# Reshaping a minibinder for an EVE domain protein

The target is an EVE domain-containing protein from Actinomycetes, and the sequence used here may be just one domain of it. Its binding site combines a hydrophobic pocket with a neighbouring surface rich in arginine.

Target sequence: MESYLLVVGDREALGWILTERRTAFPSAGRSEVAALRPGDELFLYTTRGCFKNPTRDRGRIIGIATAAGPVTPLDEPARFGDRTFPVGCRLDLGDVAPFGRGLELAPLVPRLSAFDGAGDAWSIRLRRPLVHLPDADADRIRARLDDVTGPGNLGEYTRWYAASSTR

The starting binder has 73 residues, forming helices behind an N-terminal loop.

Starting sequence: MFDSEINVDDEEDREELREEMREFLRYARKNGMTMARIFKIIAEFLEILAGDDPELRRRIFEILIEELRKNYL

Folding the sequences together gives this model.
Amino acid sequence: MESYLLVVGDREALGWILTERRTAFPSAGRSEVAALRPGDELFLYTTRGCFKNPTRDRGRIIGIATAAGPVTPLDEPARFGDRTFPVGCRLDLGDVAPFGRGLELAPLVPRLSAFDGAGDAWSIRLRRPLVHLPDADADRIRARLDDVTGPGNLGEYTRWYAASSTR
Amino acid sequence: MFDSEINVDDEEDREELREEMREFLRYARKNGMTMARIFKIIAEFLEILAGDDPELRRRIFEILIEELRKNYL
């Protein structure tokens, strides 16, 4: 079982993920996407710009999902903005933090070996759909998420996605 | 679903990448990082940004190396 950050930069896409209980990727060719297996953990990371308020918002880890099946071609590719996401997998969703109360990533970066060695440029490492987390990193994040996640918060993230606007 | 994957045909994306590289180079200078270590991190950034696409890798490499030349060497 491996752990990853699932990097989500678009609020409509986040709403789709949490409503439809699946994720999608722009390509199967990335090594992390090709390595993803059922049972792997995906820490849901919303980027600073995910909710269109980058000057006031922060990148946050809001919860954990588990891959419920292999990454396969979607019958209909997901589309958000000008991007197409032709492959994906189902997710088993855990609870999430209330909106705005997710775990900020930046203060944790000094404690995470996944981001060692690049100083303030660690954000380049987030320019991929999945960021592998060593077990120690995942344990640190999971412990902190347990303090902020709870039932009943998923709907706070889905208002920018409406199922009737499916692509 | 990261919507900031680089589009090297978009000038705004190229400039954002240049600024991120400049931030790294400021960090590398402040910490006395060896040139060998700098190139290892550049290779990592290429793998992240370009994946398995060799043409994208070449174009991104040219951007990163030009920043290294202008701002560090």

Every structure and every verdict on binding here comes from computation, with nothing measured. A script chooses the substitutions, and each variant is built on and compared with the incumbent, the best design so far.

## Y27D

What happens when the binder's Tyr27, in helix 1, becomes aspartate? Y27D is expected to hurt. The tyrosine ring lies against the target's Ala118 and Gly119, and the variant cannot be placed with confidence. A short, charged side chain is probably a poor cover for this flat stretch of loop. Tyr27 stays.

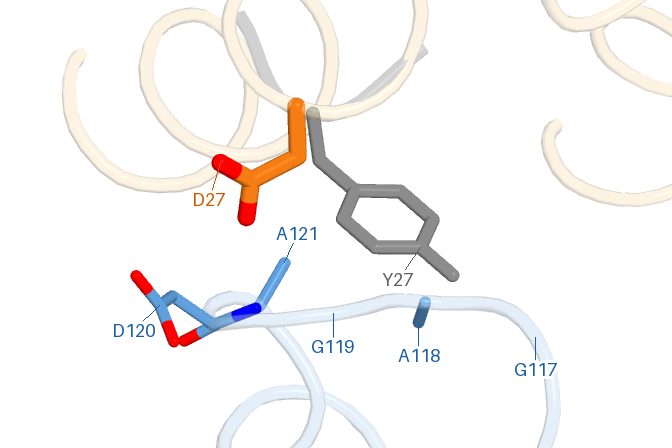
Y27D laid onto the earlier pose near target residues Gly117 to Ala121, with the old side chain gray, the new one orange and the target blue. In every panel, a dashed line is a polar contact in that particular model; the text goes by what most predictions agree on, which may be fewer bonds.

## F45L

Can leucine stand in for Phe45 in helix 2? The prediction is that F45L hurts, so it is dropped. Phenylalanine rests on the target's Ile124, while the leucine variant has no reliable pose. Both residues are hydrophobic, which suggests that the ring's size or shape matters.

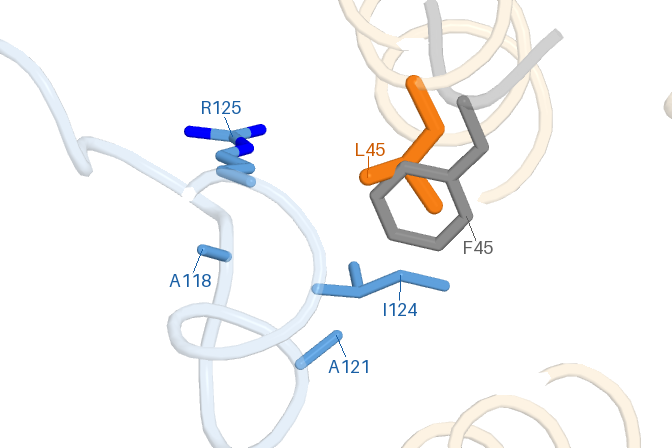
F45L beside the target's Ala118, Ala121, Ile124 and Arg125.

## D3W and E5Y

How does the N-terminal loop take two aromatics in place of acids? D3W with E5Y is expected to hurt. Asp3 touches the target's Gly9 and sits near the like-charged Asp10, while Glu5 forms a salt bridge with the target's Arg30. The variant removes both charges and adds bulk, but its placement is too uncertain to say which matters. Neither substitution is kept.

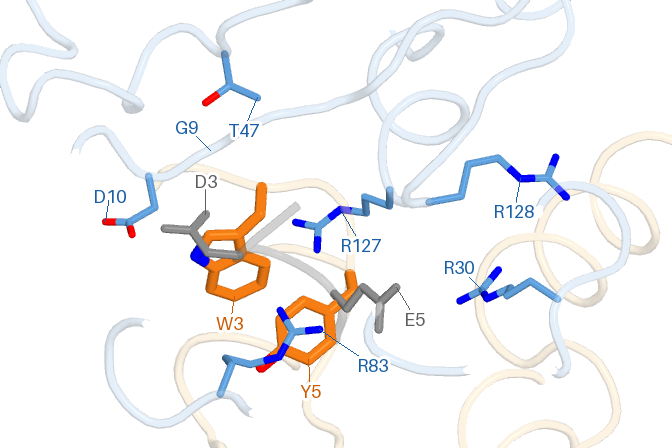
D3W and E5Y laid onto the earlier pose, near the target's Gly9, Asp10, Arg30 and Arg83.

## M1E, E5Q and Y27L

What about two changes in that loop and one in helix 1? Together, M1E, E5Q and Y27L are expected to hurt, and the starting design remains the incumbent. Met1 fills the target pocket formed by Ala13, Trp16, Ile17, Ala24, Phe80 and Phe85, an unwelcoming place for a charge. The variant also gives up the salt bridge at position 5 and the ring at 27. No dependable pose emerges, and the blame cannot be divided.

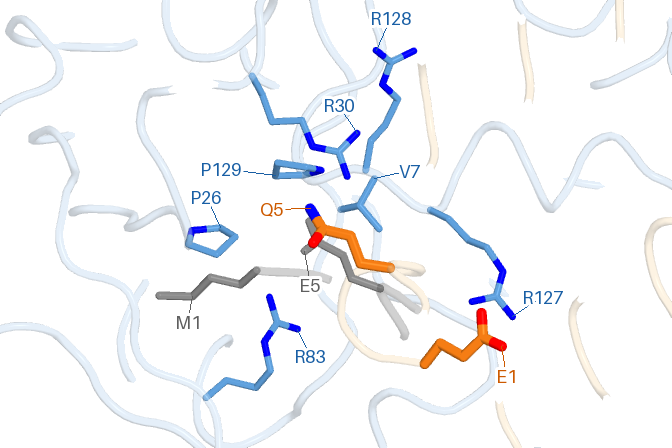
M1E and E5Q laid onto the earlier pose, near the target's Val7, Arg30, Arg83 and Arg127.

## E5T and E20A

What if Glu5 in the loop and Glu20 in helix 1 both shrink? E5T with E20A is expected to help, and the pair is carried forward. Position 5 trades its salt bridge with the target's Arg30 for a backbone hydrogen bond to Arg83. Ala20 loses the bridge to the target's Arg127 but still touches Ile124, a hydrophobic neighbour that plausibly suits a methyl group. Evidently a modelled salt bridge can be expendable.

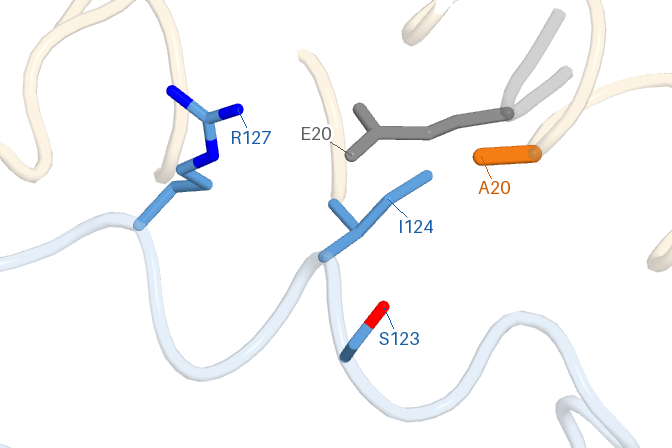
E20A beside the target's Ser123, Ile124 and Arg127.

## D3N, A20R and F24V

How do D3N in the loop and A20R and F24V in helix 1 fare? They are expected to hurt badly, and all are discarded. In the incumbent, Asp3 pairs with the target's Arg83, Ala20 meets Ile124, and Phe24 covers Ala118. The variant has no trustworthy pose. Removing an acid and adding an arginine probably works against this positive surface, though the lost ring could also contribute.

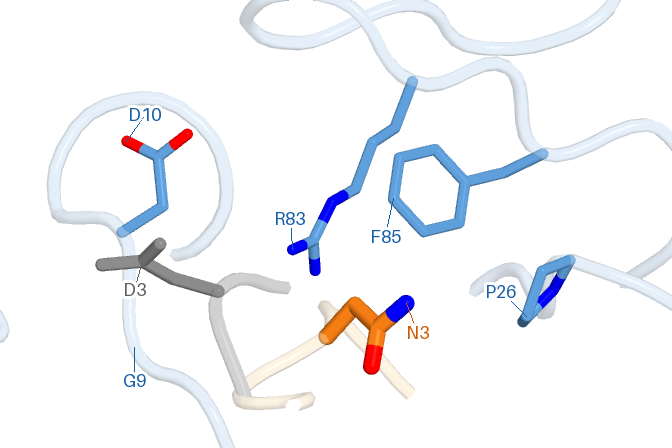
D3N with the target's Gly9, Asp10, Pro26, Arg83 and Phe85.

## I48M

Does methionine suit position 48 in helix 2? I48M is expected to hurt, so isoleucine stays. Ile48 lies against the target's Arg125, Arg127 and Arg128, whose stems offer nonpolar surface. Methionine keeps the backbone hydrogen bond to Arg30 but loses Arg127. The binder's Thr5, Ile6 and Asp13 pick up that arginine, while its Glu44 loses a salt bridge with Arg125. The stiffer, branched isoleucine may hold this cluster together better.

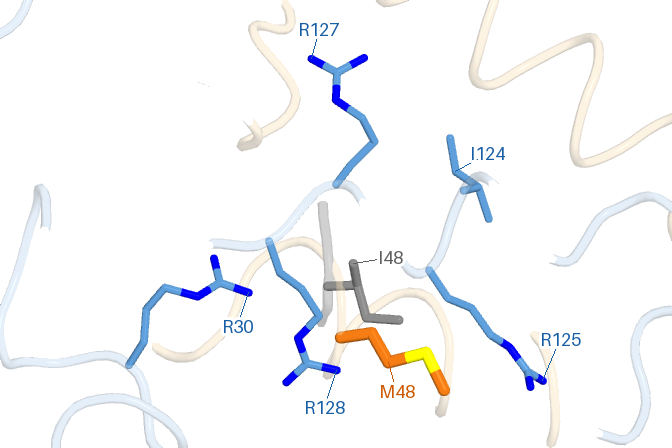
I48M among the target's Arg30, Ile124, Arg125, Arg127 and Arg128.

## F2Y

What does a hydroxyl do on Phe2, near the binder's N-terminus? F2Y is expected to help and joins the incumbent. Before the change, Phe2 reaches into the hydrophobic pocket, touching the target's Ala13, Ile17, Phe80 and Phe85, among others. Tyr2 instead lies against Val7, Gly9, Thr47 and Arg127, and the binder's Met1 regains Ala13, Trp16 and Phe80. The hydroxyl may favor the more polar location, leaving the pocket to methionine.

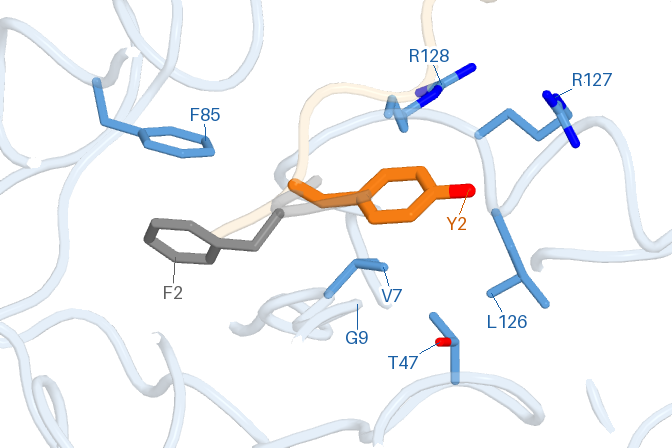
F2Y with the target's Val7, Gly9, Thr47, Phe85 and Arg127.

## S4G and D52E

What comes of shortening one loop residue and lengthening another? The prediction has S4G with D52E helping, and both are retained. Gly4 gives up serine's side-chain contacts with the target's Arg127 but preserves the backbone hydrogen bond. After helix 2, Asp52 only grazes the target's Gly29, whereas Glu52 settles against it and hydrogen-bonds to Ser27 and the backbone of Arg30. Extra reach is an appealing explanation, but glycine's flexibility may matter too.

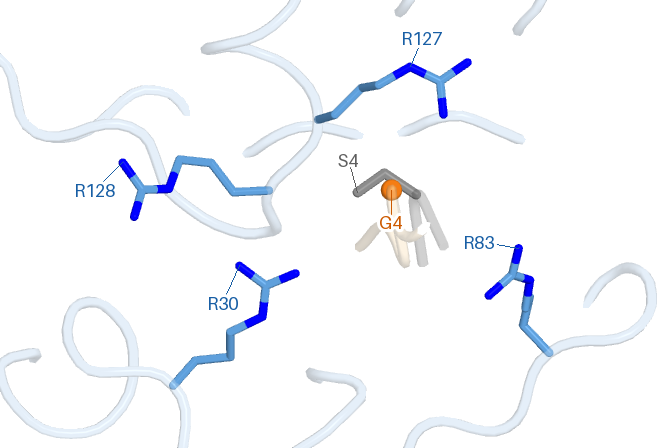
S4G near the target's Arg30, Arg83, Arg127 and Arg128.

## E23A

How does alanine do in place of Glu23 in helix 1? E23A is expected to help, giving a new incumbent. Both side chains touch the target's Asp120, so the likely benefit is the removal of one negative charge from beside another. Even an arginine-rich site has acidic spots.

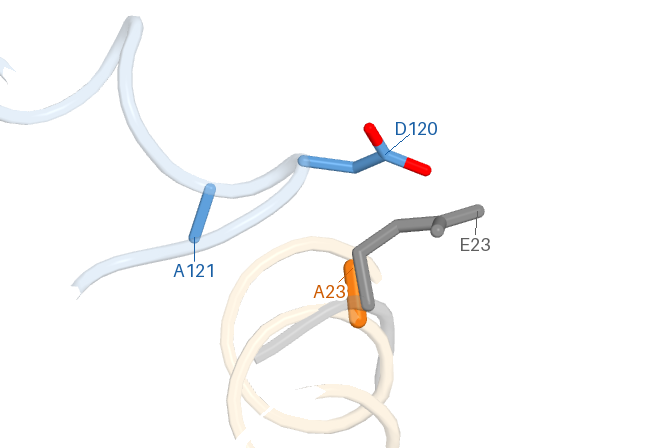
E23A beside the target's Asp120 and Ala121.

## F24Y and L46V

Do F24Y in helix 1 and L46V in helix 2 shift the balance? The pair is expected to make little difference and is not adopted. Tyr24 covers the target's Ala118 just as phenylalanine does, and neither residue at position 46 makes lasting contact with the target.

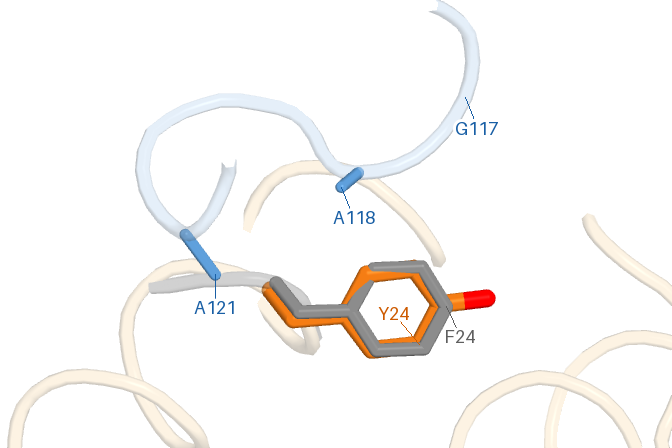
F24Y beside the target's Gly117, Ala118 and Ala121.

## F61Y

What about tyrosine for Phe61 in helix 3? F61Y leaves predicted binding about the same, and the incumbent stands. Neither ring engages the target consistently, so the hydroxyl has no evident partner there.

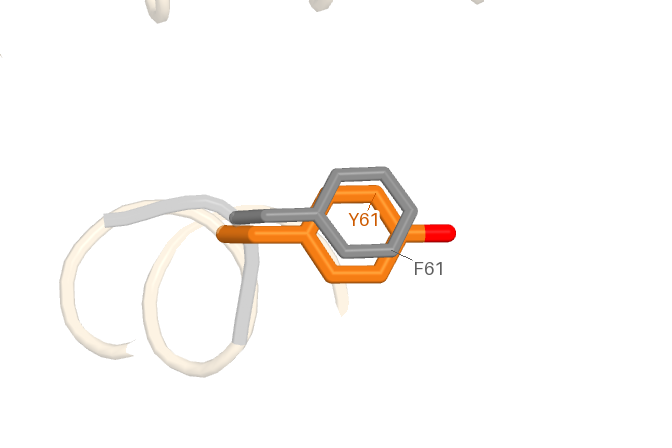
F61Y, with no target residue close enough to be drawn.

## F24Y, A50G and I60V

How does F24Y fare alongside A50G in helix 2 and I60V in helix 3? This combination is expected to help, and all three go forward. Tyr24 again covers the target's Ala118, while positions 50 and 60 stay clear of the interface before and after.

Elsewhere, the binder's Asp3 and Asp13 gain salt bridges with the target's Arg30 and Arg127, respectively. Gly4 adds a backbone-to-backbone hydrogen bond with Arg127, and Ile48 loses its bond to Arg30. The smaller side chains may let the binder settle differently, but contacts at the substituted positions do not explain the gain.

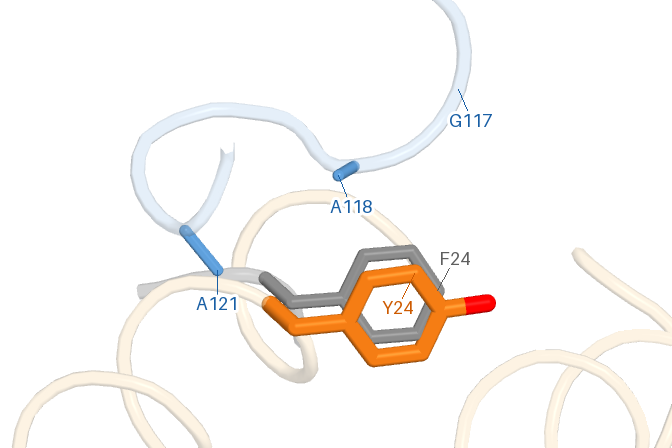
F24Y in this variant, with the target's Gly117, Ala118 and Ala121.

## M1Y and Y2N

Can the binder's first two residues become tyrosine and asparagine? M1Y with Y2N is expected to hurt severely and is rejected. Tyr1 touches the same pocket residues as methionine and hydrogen-bonds to the backbone of the target's Ala24, but loses the backbone pairing with Val7. Asn2 retains only Arg127, abandoning Val7, Gly9 and Thr47. Hydrogen bonds further along the loop also rearrange. Filling the pocket seems insufficient when the grip around it changes.

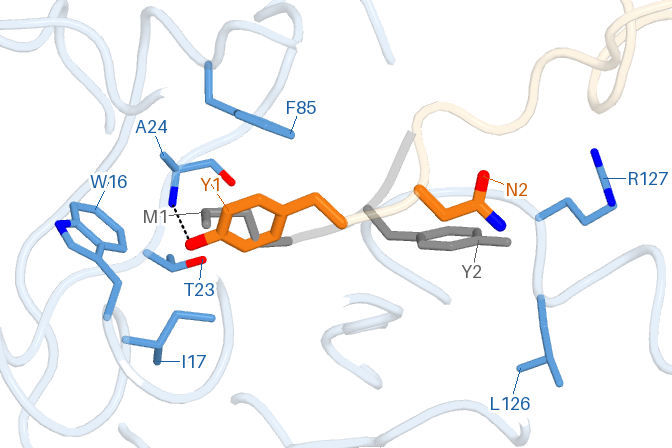
M1Y and Y2N with the target's Trp16, Ile17, Ala24, Phe85 and Arg127.

## I6R and I48R

What if arginine replaces both Ile6 in the loop and Ile48 in helix 2? I6R with I48R is expected to hurt a great deal, so both isoleucines remain. Ile6 only brushes the target's Arg127, but Ile48 nestles among Ile124, Arg125, Arg127 and Arg128. The variant finds no convincing pose, plausibly because it brings positive charges to an already positive patch.

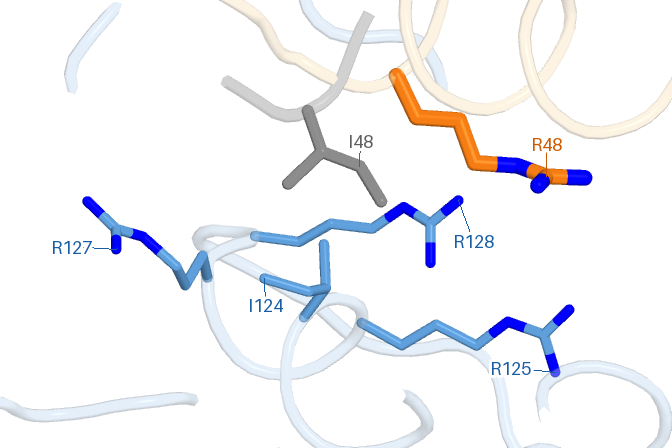
I48R laid onto the earlier pose, among the target's Ile124, Arg125, Arg127 and Arg128.

## E44Y and I48K

How does helix 2 respond to tyrosine at 44 and lysine at 48? E44Y and I48K are together expected to hurt heavily, and neither survives. Glu44 normally leans on the target's Arg125 and forms a salt bridge with it. The variant removes that acid and puts a positive charge into Ile48's arginine-lined seat. Repulsion is a reasonable guess, although the pose is too uncertain to show it.

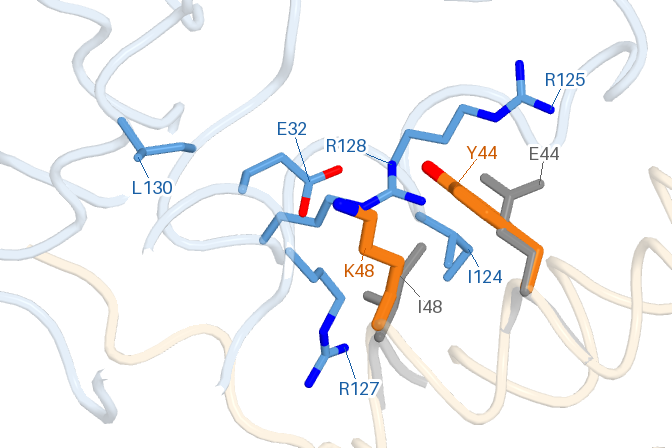
E44Y and I48K laid onto the earlier pose, near the target's Glu32, Arg125, Arg127 and Arg128.

## E44P and E52A

What follows from proline at 44 in helix 2 and alanine at 52 in the next loop? E44P with E52A is expected to hurt sharply, leaving the incumbent in place. Neither new residue holds on to the target, so Glu44's contact with Arg125 and Glu52's with Ser27 and Gly29 disappear. Proline may also distort the helix. Farther away, the binder's Tyr27 slips off the target's Gly117 and Ala118, hinting at a wider shift.

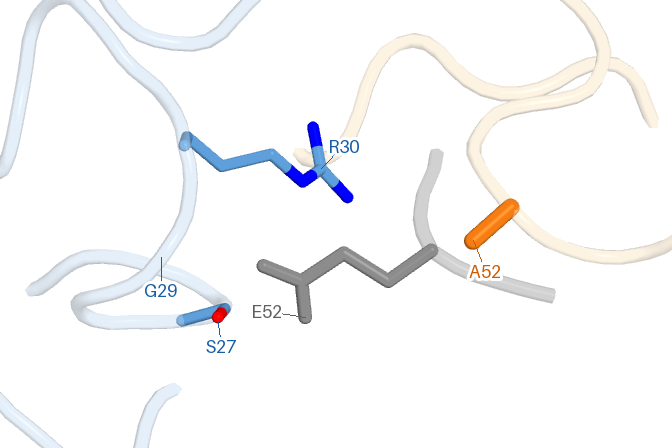
E52A beside the target's Ser27, Gly29 and Arg30.

## T5E

What happens when loop position 5 returns to glutamate? T5E is expected to hurt, so threonine is kept. Thr5 hydrogen-bonds to the target's Arg83 through both backbone and side chain. Glu5 forms a salt bridge there instead and makes a backbone hydrogen bond to Arg127. However, the binder's Asp3 and Asp13 lose their bridges to Arg30 and Arg127, and Gly4 loses its backbone pairing with Arg127. The new bridge appears to cost more than it supplies.

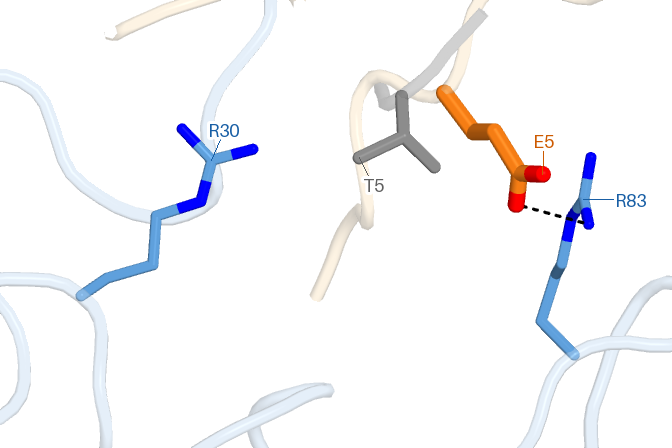
T5E with the target's Arg30 and Arg83.

## What this target wants from a binder

The best design overall carries F2Y, S4G, E5T, E20A, E23A, F24Y, A50G, D52E and I60V. It is predicted to bind far better than the starting design, with a confidently modelled interface.

Final sequence: MYDGTINVDDEEDREELREAMRAYLRYARKNGMTMARIFKIIAEFLEILGGEDPELRRRVFEILIEELRKNYL

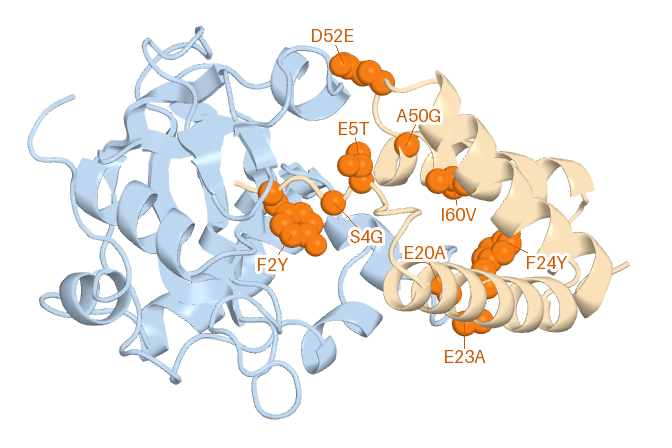
The final complex, with the target pale blue, the binder pale orange and side chains that differ from the start as orange spheres.

The predictions favor an N-terminal loop that places Met1 in the hydrophobic pocket and Tyr2 beside it, against the target's Val7, Gly9 and Thr47. Behind them, small residues at 4 and 5 hydrogen-bond to the target's Arg127 and Arg83.

On the helices, they favor aromatic rings at 24 and 27 over the target's Gly117 to Gly119. Around its Ile124 sit the binder's Ala20, Phe45, Ile48 and Leu49, with phenylalanine preferred to leucine at 45 and isoleucine to methionine at 48.

Acids belong at particular places in the favored model: Asp3 by the target's Arg30 and Arg83, Asp13 and Glu16 by Arg127, Glu44 by Arg125, and Glu52 by Ser27 and Gly29. The predictions disfavor acids at 5, 23 and 27. They also disfavor, though only in combined substitutions, a charge in the pocket, positive residues facing the arginines and proline in helix 2.